Biochemist: The target is a Knr4/Smi1-like domain-containing protein from Bacillales, with this sequence: MEIQKESIIYPIPDKNLITRVEESFEIKFPIDFTDFILKNNGAVPITGFFQYKSNRYVVDRFLCLLDNPGENDRGMYDIKVVFSQLDERIISDEDSTGAELVPFTALFAGNFVCLDYSESKTNPTICIWYNEDSGEFEPVTEKIADNVNDFLSMLEE

The starting design is an 86-residue minibinder: SRRERRRAREKLNAVLERAEEKFGDLMRGFILLVWPDLDERGKLKQYVAMIFLPNPTDEEAERVRRFLADRLGDRFAVEVRPKPER

Predicted complex (target, then binder):
């Protein structure tokens, strides 16, 4: 999977920022995700599409981790910012704390590819969150991969 | 907590409605971004509320910022900027 190198959003997150985000979301990022972010923070992939079943999905860009999104011209692509914008439409259990779905890739039509922590706080699967079909406390998702590396392999097709 | 986040969201929305009434066309089509500002341990310090206005002067943006900040209190850090060009 290749990216447009000029599209990487700086500064690259350090381990302290990653840990603070994990604490806030009450989850653990898997190693393949942290490796991905360190290399591709907010980048635009060169092959910006993938197939899943009979559908083709177009990638806008990967999201990023920034310490201070408000001081960055690309702060709207920060994972915490996107998570907050989706608000109750990305949460299924009104009594839970932390995150169940963590968006990390923006698709066309306002859809997102997410880490899906609904069954494990440490070993997420990968899903698409569907913007038009999701409601408050009623996120609509479709599993597409078992892990980040498998998802990234889909973009090479 | 979720209850606390819901109360903050409701307060923000109510204050924004009053801002829309007061400032009229200056706020037409504004964009809101909200996110948690975290401390060194990943705990919530305050929410950041960033408002993009369609075509403000610097003075107009500051008037809107002050109006919102005065009513939202220290749980929110309020920023107001012009909408990016498209």
């Amino acid at each position: 999977m290749e990216i447009q190198k000029e599209s990487i959003i700086y500064p690259i997150p350090d381990k302290n920022l990653i840990t603070r985000v994990e604490e806030s979301f009450e989850i653990k990022f898997p190693i393949d995700f942290t490796d991905f972010i360190l290399k591709n923070n907010g980048a635009v992939p060169i092959t910006g599409f993938f197939q899943y079943k009979s559908n083709r999905y177009v990638v806008d860009r990967f999201l990023c981790l920034l310490d201070n999104p408000g001081e960055n011209d690309r702060g709207m692509y920060d994972i915490k910012v996107v998570f907050s914008q989706l608000d109750e439409r990305i949460i299924s259990d009104e009594d839970s704390t932390g995150a169940e779905l963590v968006p990390f890739t923006a698709l066309f039509a306002g859809n997102f590819v997410c880490l899906d922590y609904s069954e494990s706080k440490t070993n997420p699967t990968i899903c698409i969150w569907y913007n038009e079909d999701s409601g408050e406390f009623e996120p609509v998702t479709e599993k597409i991969a078992d892990n980040v590396n498998d998802f990234l392999s889909m973009l090479e097709e | 907590s979720r209850r606390e986040r819901r109360r903050a969201r409701e307060k923000l929305n109510a204050v924004l409605e009053r801002a829309e009434e007061k400032f009229g066309d200056l706020m037409r089509g504004f964009i809101l971004l909200v996110w948690p500002d975290l401390d060194e341990r990943g705990k919530l310090k305050q929410y950041v509320a960033m408002i993009f206005l369609p075509n403000p002067t610097d003075e107009e943006a500051e008037r809107v910022r002050r109006f919102l900040a005065d009513r939202l209190g220290d749980r929110f850090a309020v920023e107001v900027r012009p909408k990016p060009e498209r």

How does it sit on the target?

Structural biologist: It has no reliable placement, so there are no starting contacts to describe. All the structures and shifts in binding we discuss come from computation, not from measurement. Each step makes substitutions in the working design, meaning the best binder so far, and is judged against it.

Biochemist: The first step puts lysine in place of Leu33, on the binder's first strand. What happens?

Structural biologist: It underperforms in silico. A charge replaces a hydrophobic side chain, but neither version settles convincingly on the target, so contacts cannot tell us why that hurts.

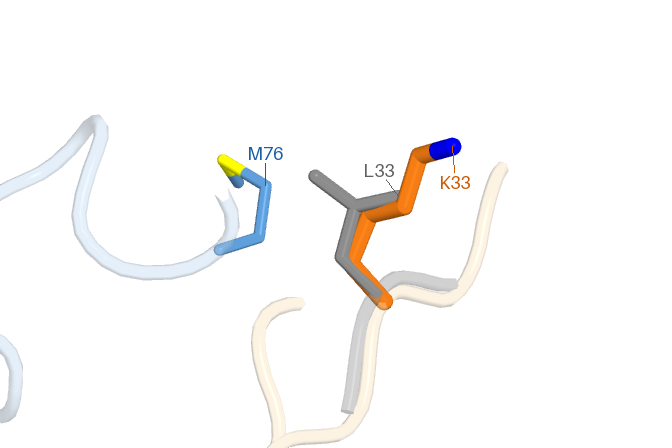
Lysine in place of Leu33 near target Met76, with the old binder laid onto the new pose, the old side chain gray, the new one orange and the target blue. Throughout, dashed lines are the polar contacts of just the one model drawn; only those that persist from model to model count as bonds in the text.

Biochemist: What about proline in place of Arg6, in the first helix, with glutamate in place of Leu33?

Structural biologist: The modelled interaction gets weaker, and the placement stays uncertain. Proline tends to disrupt helices and glutamate makes the strand less hydrophobic, so either could be responsible.

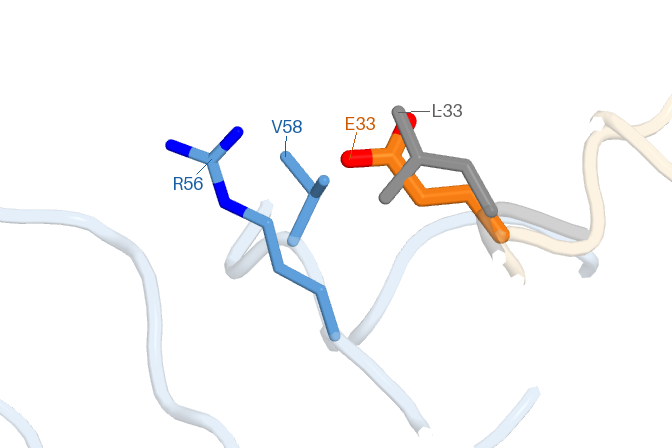
Glutamate in place of Leu33 near target Arg56 and Val58, with the old binder laid onto the new pose.

Biochemist: And leucine in place of Arg6, with glutamine in place of Leu38 on the first strand?

Structural biologist: This is expected to be a weaker binder too. The helix loses a charge and the strand becomes more polar, but without a dependable pose the cause is unclear. The starting design stays.

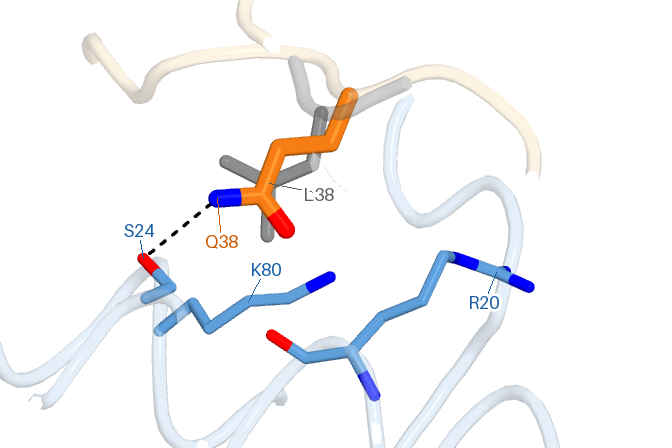
Glutamine in place of Leu38, with target Arg20, Ser24 and Lys80.

Biochemist: What does arginine in place of Glu10 do in the first helix?

Structural biologist: It outperforms the start in silico and gives us a new working design. The binder now has a defined pose, although Arg10 makes no consistent contact in it. Reversing the charge may suit this acidic target at longer range.

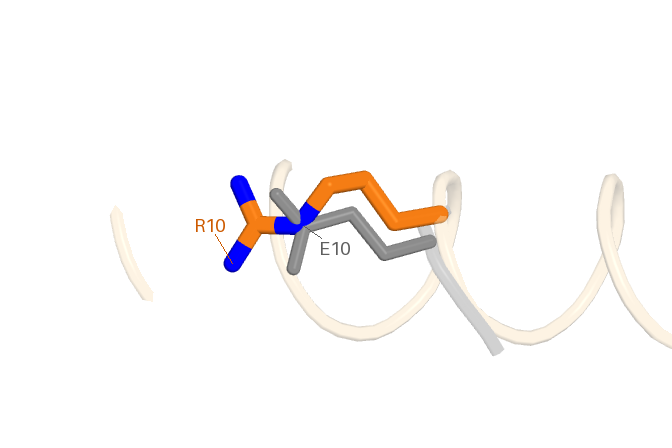
Arginine in place of Glu10, with no target residue close enough to be drawn.

Biochemist: How about two loop substitutions, tyrosine in place of Gly42 and isoleucine in place of Arg86?

Structural biologist: The modelled interaction gets much weaker, and the pose becomes unreliable. Gly42 grazes target Arg20, Glu23 and Ser24, while Arg86 has no regular partner. A bulky ring might crowd that target helix or restrict the binder's loop, but this pair alone cannot assign blame.

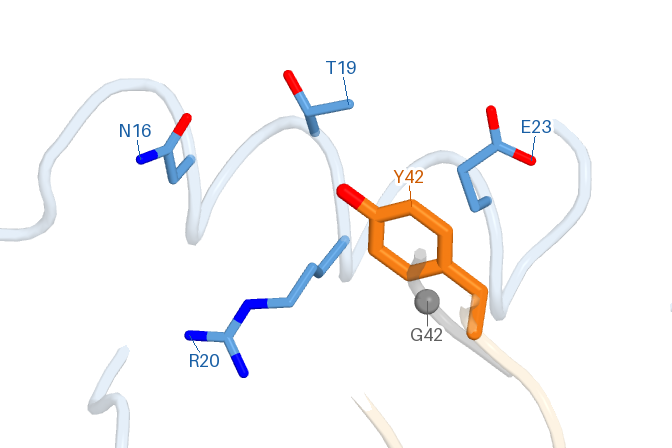
Tyrosine in place of Gly42, with target Asn16, Thr19, Arg20 and Glu23.

Biochemist: And isoleucine in place of Arg86 by itself?

Structural biologist: It underperforms in silico, though less severely, which suggests the tyrosine adds harm of its own. The pose is again uncertain. Arg86 has no steady contact to lose, so its positive charge may matter from a distance.

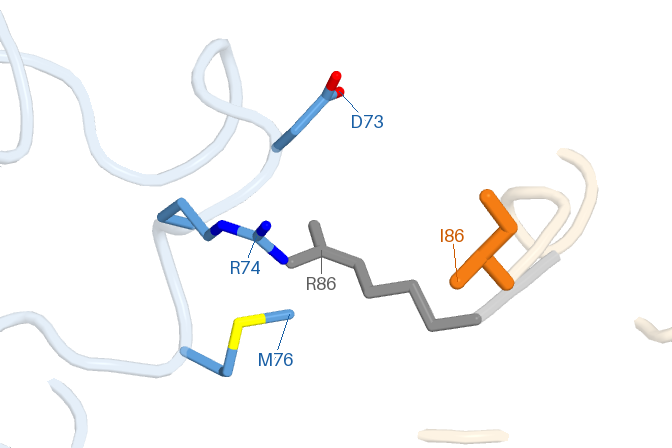
Isoleucine in place of Arg86, with target Asp73, Arg74 and Met76.

Biochemist: What comes of tyrosine in place of Trp35, on the first strand, with valine in place of Leu44, in a loop?

Structural biologist: That is expected to be a much stronger binder, and both substitutions carry forward. Like tryptophan, tyrosine rests against target Pro69, Gly70, Lys80 and Val81, and it adds a hydrogen bond to the Gly70 backbone. Val44 brushes target Ser24, whereas leucine has no lasting contact.

Elsewhere, binder Leu38 gains packing against target Val21, Arg6 leaves target Phe137, and Leu32 loses a backbone hydrogen bond to target Gln85. The binder seems to shift its seating, and neither substitution can take sole credit.

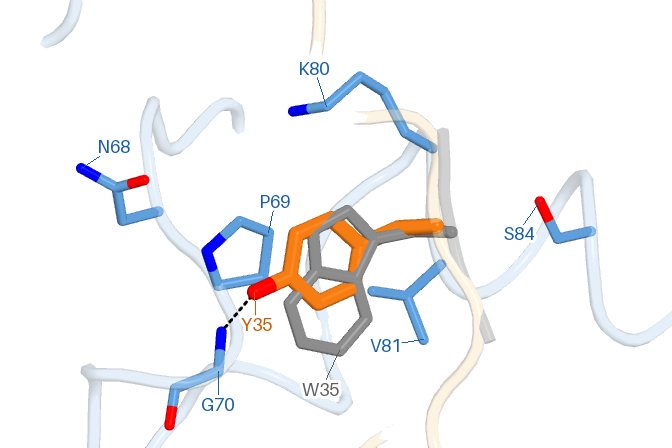
Tyrosine in place of Trp35, with target Pro69, Gly70, Lys80 and Val81.

Biochemist: Next is valine in place of Arg3, in the first helix, with serine in place of Tyr35. How does it fare?

Structural biologist: It underperforms badly in silico and can no longer be placed with confidence. Valine cannot reproduce Arg3's salt bridge to target Asp95, and serine is too small to cover the surface beneath the tyrosine ring. Either loss could contribute.

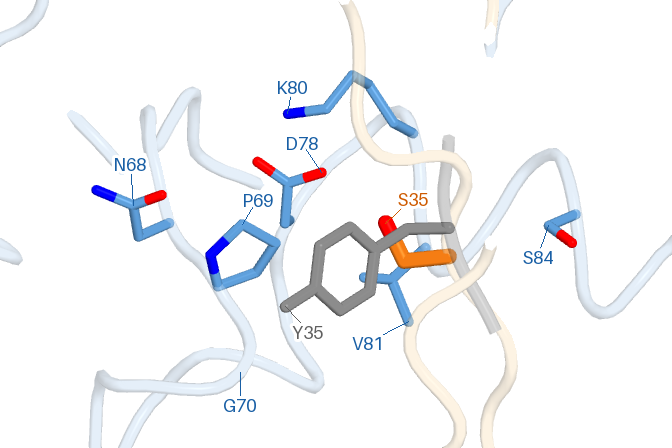
Serine in place of Tyr35, with target Pro69, Gly70, Lys80 and Val81.

Biochemist: What about phenylalanine in place of Ala8, in the same helix, with glutamate in place of Leu33?

Structural biologist: The modelled interaction gets far weaker, leaving no trustworthy pose. Ala8 makes no steady target contact, but Leu33 lies against target Met76 and Val81. Burying a carboxylate on that hydrophobic patch is probably costly, though the large phenylalanine could also disturb the binder.

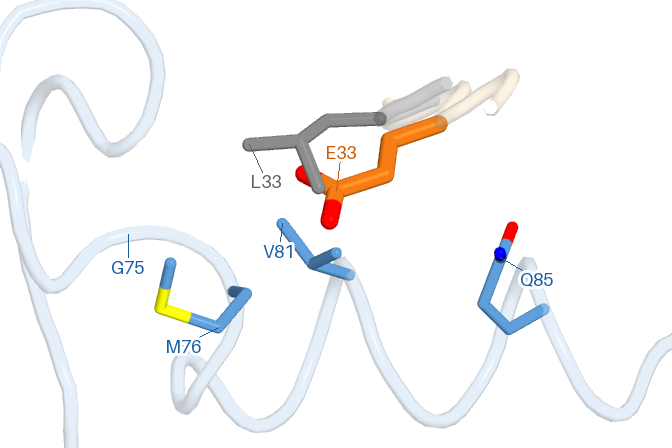
Glutamate in place of Leu33, with target Gly75, Met76, Val81 and Gln85.

Biochemist: And tryptophan in place of Tyr35, with asparagine in place of the loop residue Arg41?

Structural biologist: A weaker binder is expected. Tryptophan covers the same target residues but lacks the hydrogen bond to target Gly70. Arg41 skims target Arg20 and Glu23, while asparagine reaches only Glu23 and has no charge to complement it. Binder Arg6 regains target Phe137, apparently without compensating. Either substitution could account for the decline.

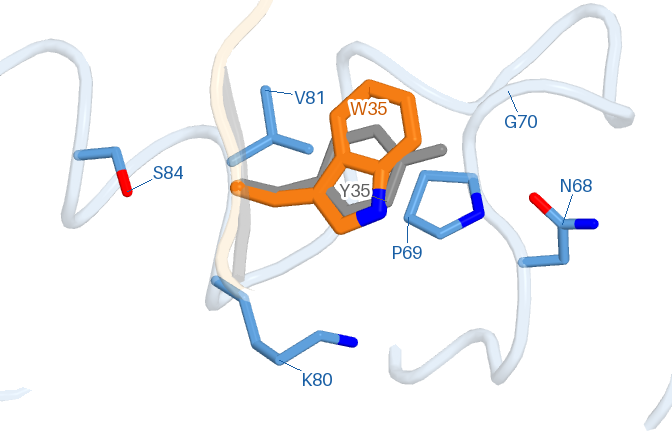
Tryptophan in place of Tyr35, with target Pro69, Gly70, Lys80 and Val81.

Biochemist: What happens with lysine in place of Arg6 and glutamate in place of Leu33?

Structural biologist: This pair underperforms in silico. Lysine keeps the salt bridge to target Glu88 and adds one to Glu136, but gives up arginine's packing against Glu88. Glu33 still lies against target Met76 and Val81, adding a hydrogen bond to the Met76 backbone.

Binder Arg81 gains packing against target Glu71, while Arg9 loses its hydrogen bond to the backbone of target Ser84. The new polar contacts may not repay the cost of stripping water from glutamate.

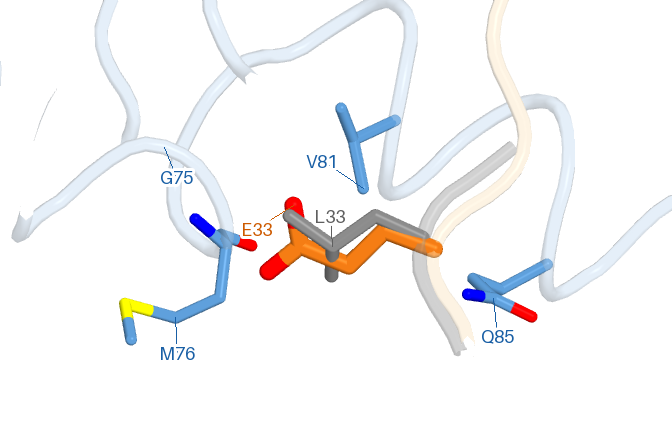
Glutamate in place of Leu33, beside target Gly75, Met76, Val81 and Gln85.

Biochemist: How about isoleucine in place of Arg6, with arginine in place of Lys45 on the second strand?

Structural biologist: The modelled interaction gets stronger, and both join the working design. Isoleucine gives up the salt bridge to target Glu88 but nestles against that residue and Phe137, suggesting that a hydrophobic side chain suits the spot. Neither residue at binder position 45 contacts the target steadily, though an indirect contribution remains possible.

Binder Arg2 also rearranges. It trades a hydrogen bond to target Ser96 for one to the Thr97 backbone and a salt bridge to Glu100, while approaching the like charge of target Lys121.

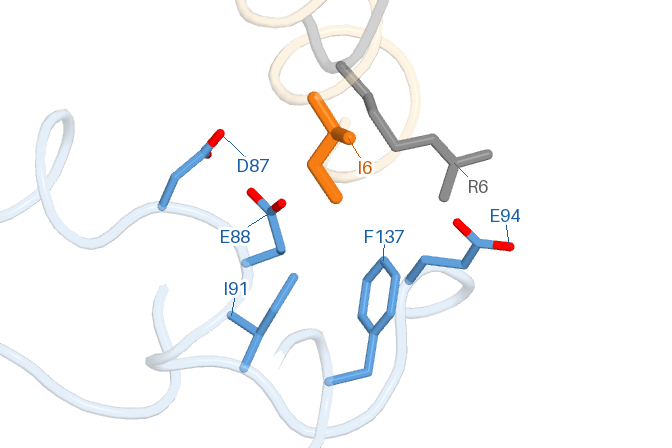
Isoleucine in place of Arg6, with target Glu88, Ile91 and Phe137.

Biochemist: What follows from lysine in place of Arg2, in the first helix, and glutamine in place of Gly42?

Structural biologist: It is expected to be a far weaker binder. Lysine keeps the salt bridge to target Glu100 and gains hydrogen bonds to Ser96, but loses both packing and a backbone hydrogen bond at Thr97. Gln42 presses against target Glu23, which glycine only grazes, and binder Leu33 picks up target Gly75.

These modest differences hardly explain so large a drop. As with tyrosine at position 42, the loop may miss glycine's backbone freedom.

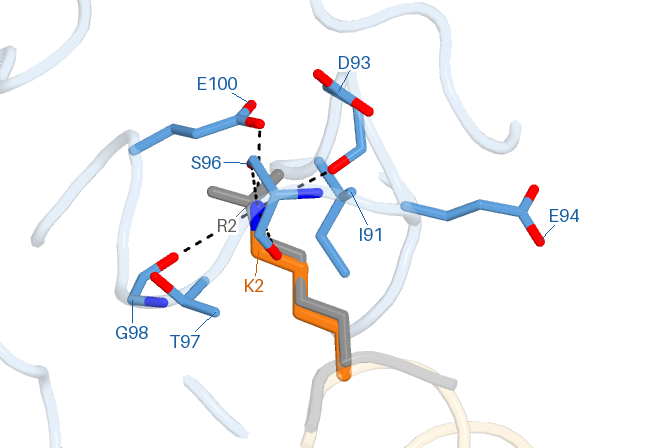
Lysine in place of Arg2, with target Ile91, Asp93, Glu94, Ser96, Thr97, Gly98 and Glu100.

Biochemist: And tryptophan in place of Tyr35, with leucine in place of Met50 on the second strand?

Structural biologist: It outperforms the working design in silico, so both are kept. Tryptophan retains the ring's packing without the hydrogen bond to target Gly70, and leucine touches Gly70 more lightly than methionine does. Binder Arg81 now hydrogen-bonds to that glycine's backbone, and binder Glu79 is no longer close to target Glu71, which may ease repulsion.

Tryptophan's return thus accompanies a loss in one setting and a gain in another, so neither ring is clearly superior.

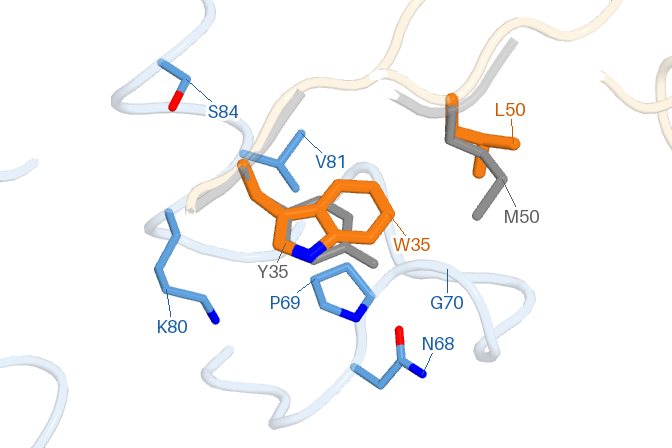
Tryptophan in place of Tyr35 and leucine in place of Met50, with target Pro69, Gly70, Lys80 and Val81.

Biochemist: What does asparagine in place of Arg2 do?

Structural biologist: The modelled interaction is about the same, and the working design keeps arginine. Asparagine loses the salt bridge to target Glu100 and contacts with Asp93 and Thr97, but avoids the like charge of Lys121. It still meets target Ile91, Glu94 and Gly98, and forms hydrogen bonds with Ser96.

The backbones of binder Arg3 and Val34 also gain hydrogen bonds to target Glu94 and Ser84, respectively. The gains and losses appear to cancel.

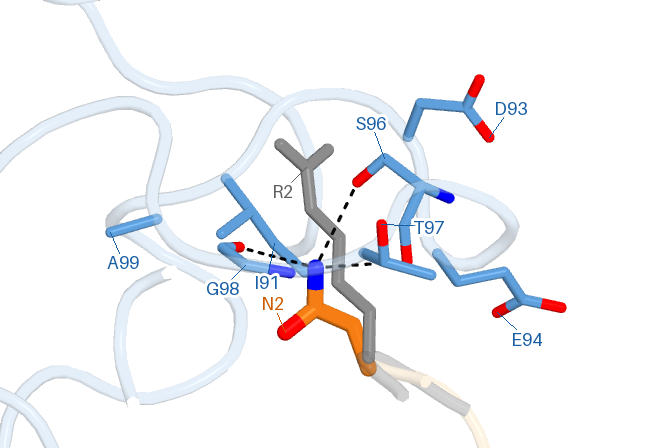
Asparagine in place of Arg2, with target Ile91, Glu94, Ser96 and Gly98.

Biochemist: Which design comes out best overall?

Structural biologist: The one carrying Ile6, Arg10, Val44, Arg45 and Leu50, with the original Trp35 restored. It has a confidently predicted interface and is expected to be a far stronger binder than the start.

Its sequence is: SRRERIRARRKLNAVLERAEEKFGDLMRGFILLVWPDLDERGKVRQYVALIFLPNPTDEEAERVRRFLADRLGDRFAVEVRPKPER

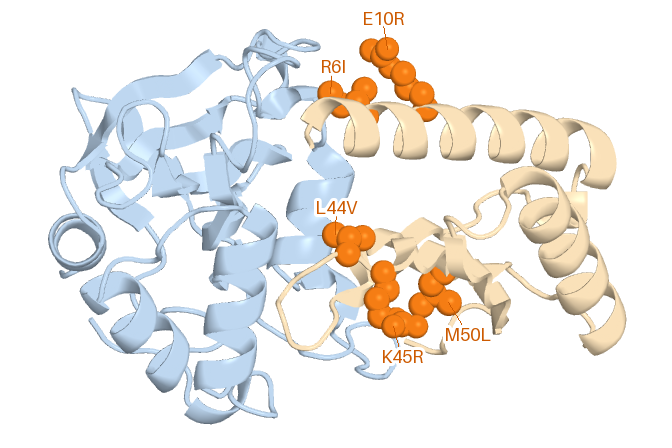
The whole final complex, with the target pale blue, the binder pale orange and the side chains that differ from the start as orange spheres.

Biochemist: So what does this target want from a binder?

Structural biologist: The predictions favor a positively charged first helix facing the target's acidic residues. Binder Arg2, Arg3, Arg5 and Arg10 form salt bridges with target Glu100, Asp95, Asp87 and Glu136, respectively, and Arg9 hydrogen-bonds to the backbone of target Ser84. Position 2 also accepts neutral, hydrogen-bonding asparagine. Amid these charges, Ile6 supplies packing against target Glu88, Ile91 and Phe137.

Along the first strand, they favor hydrophobic side chains: Leu33 against target Met76 and Val81, an aromatic ring at position 35 against target Pro69, Gly70, Lys80 and Val81, and Leu38 against target Val21. Binder Val34 and Pro36 extend that surface, while Arg81 on the third strand engages target Gly70 and Glu71.

They favor keeping Arg86, and avoiding a charge at position 33 or glutamate at position 10. More tentatively, since the evidence comes from paired substitutions, they disfavor proline in the first helix, a small residue at position 35 and a bulky replacement for Gly42.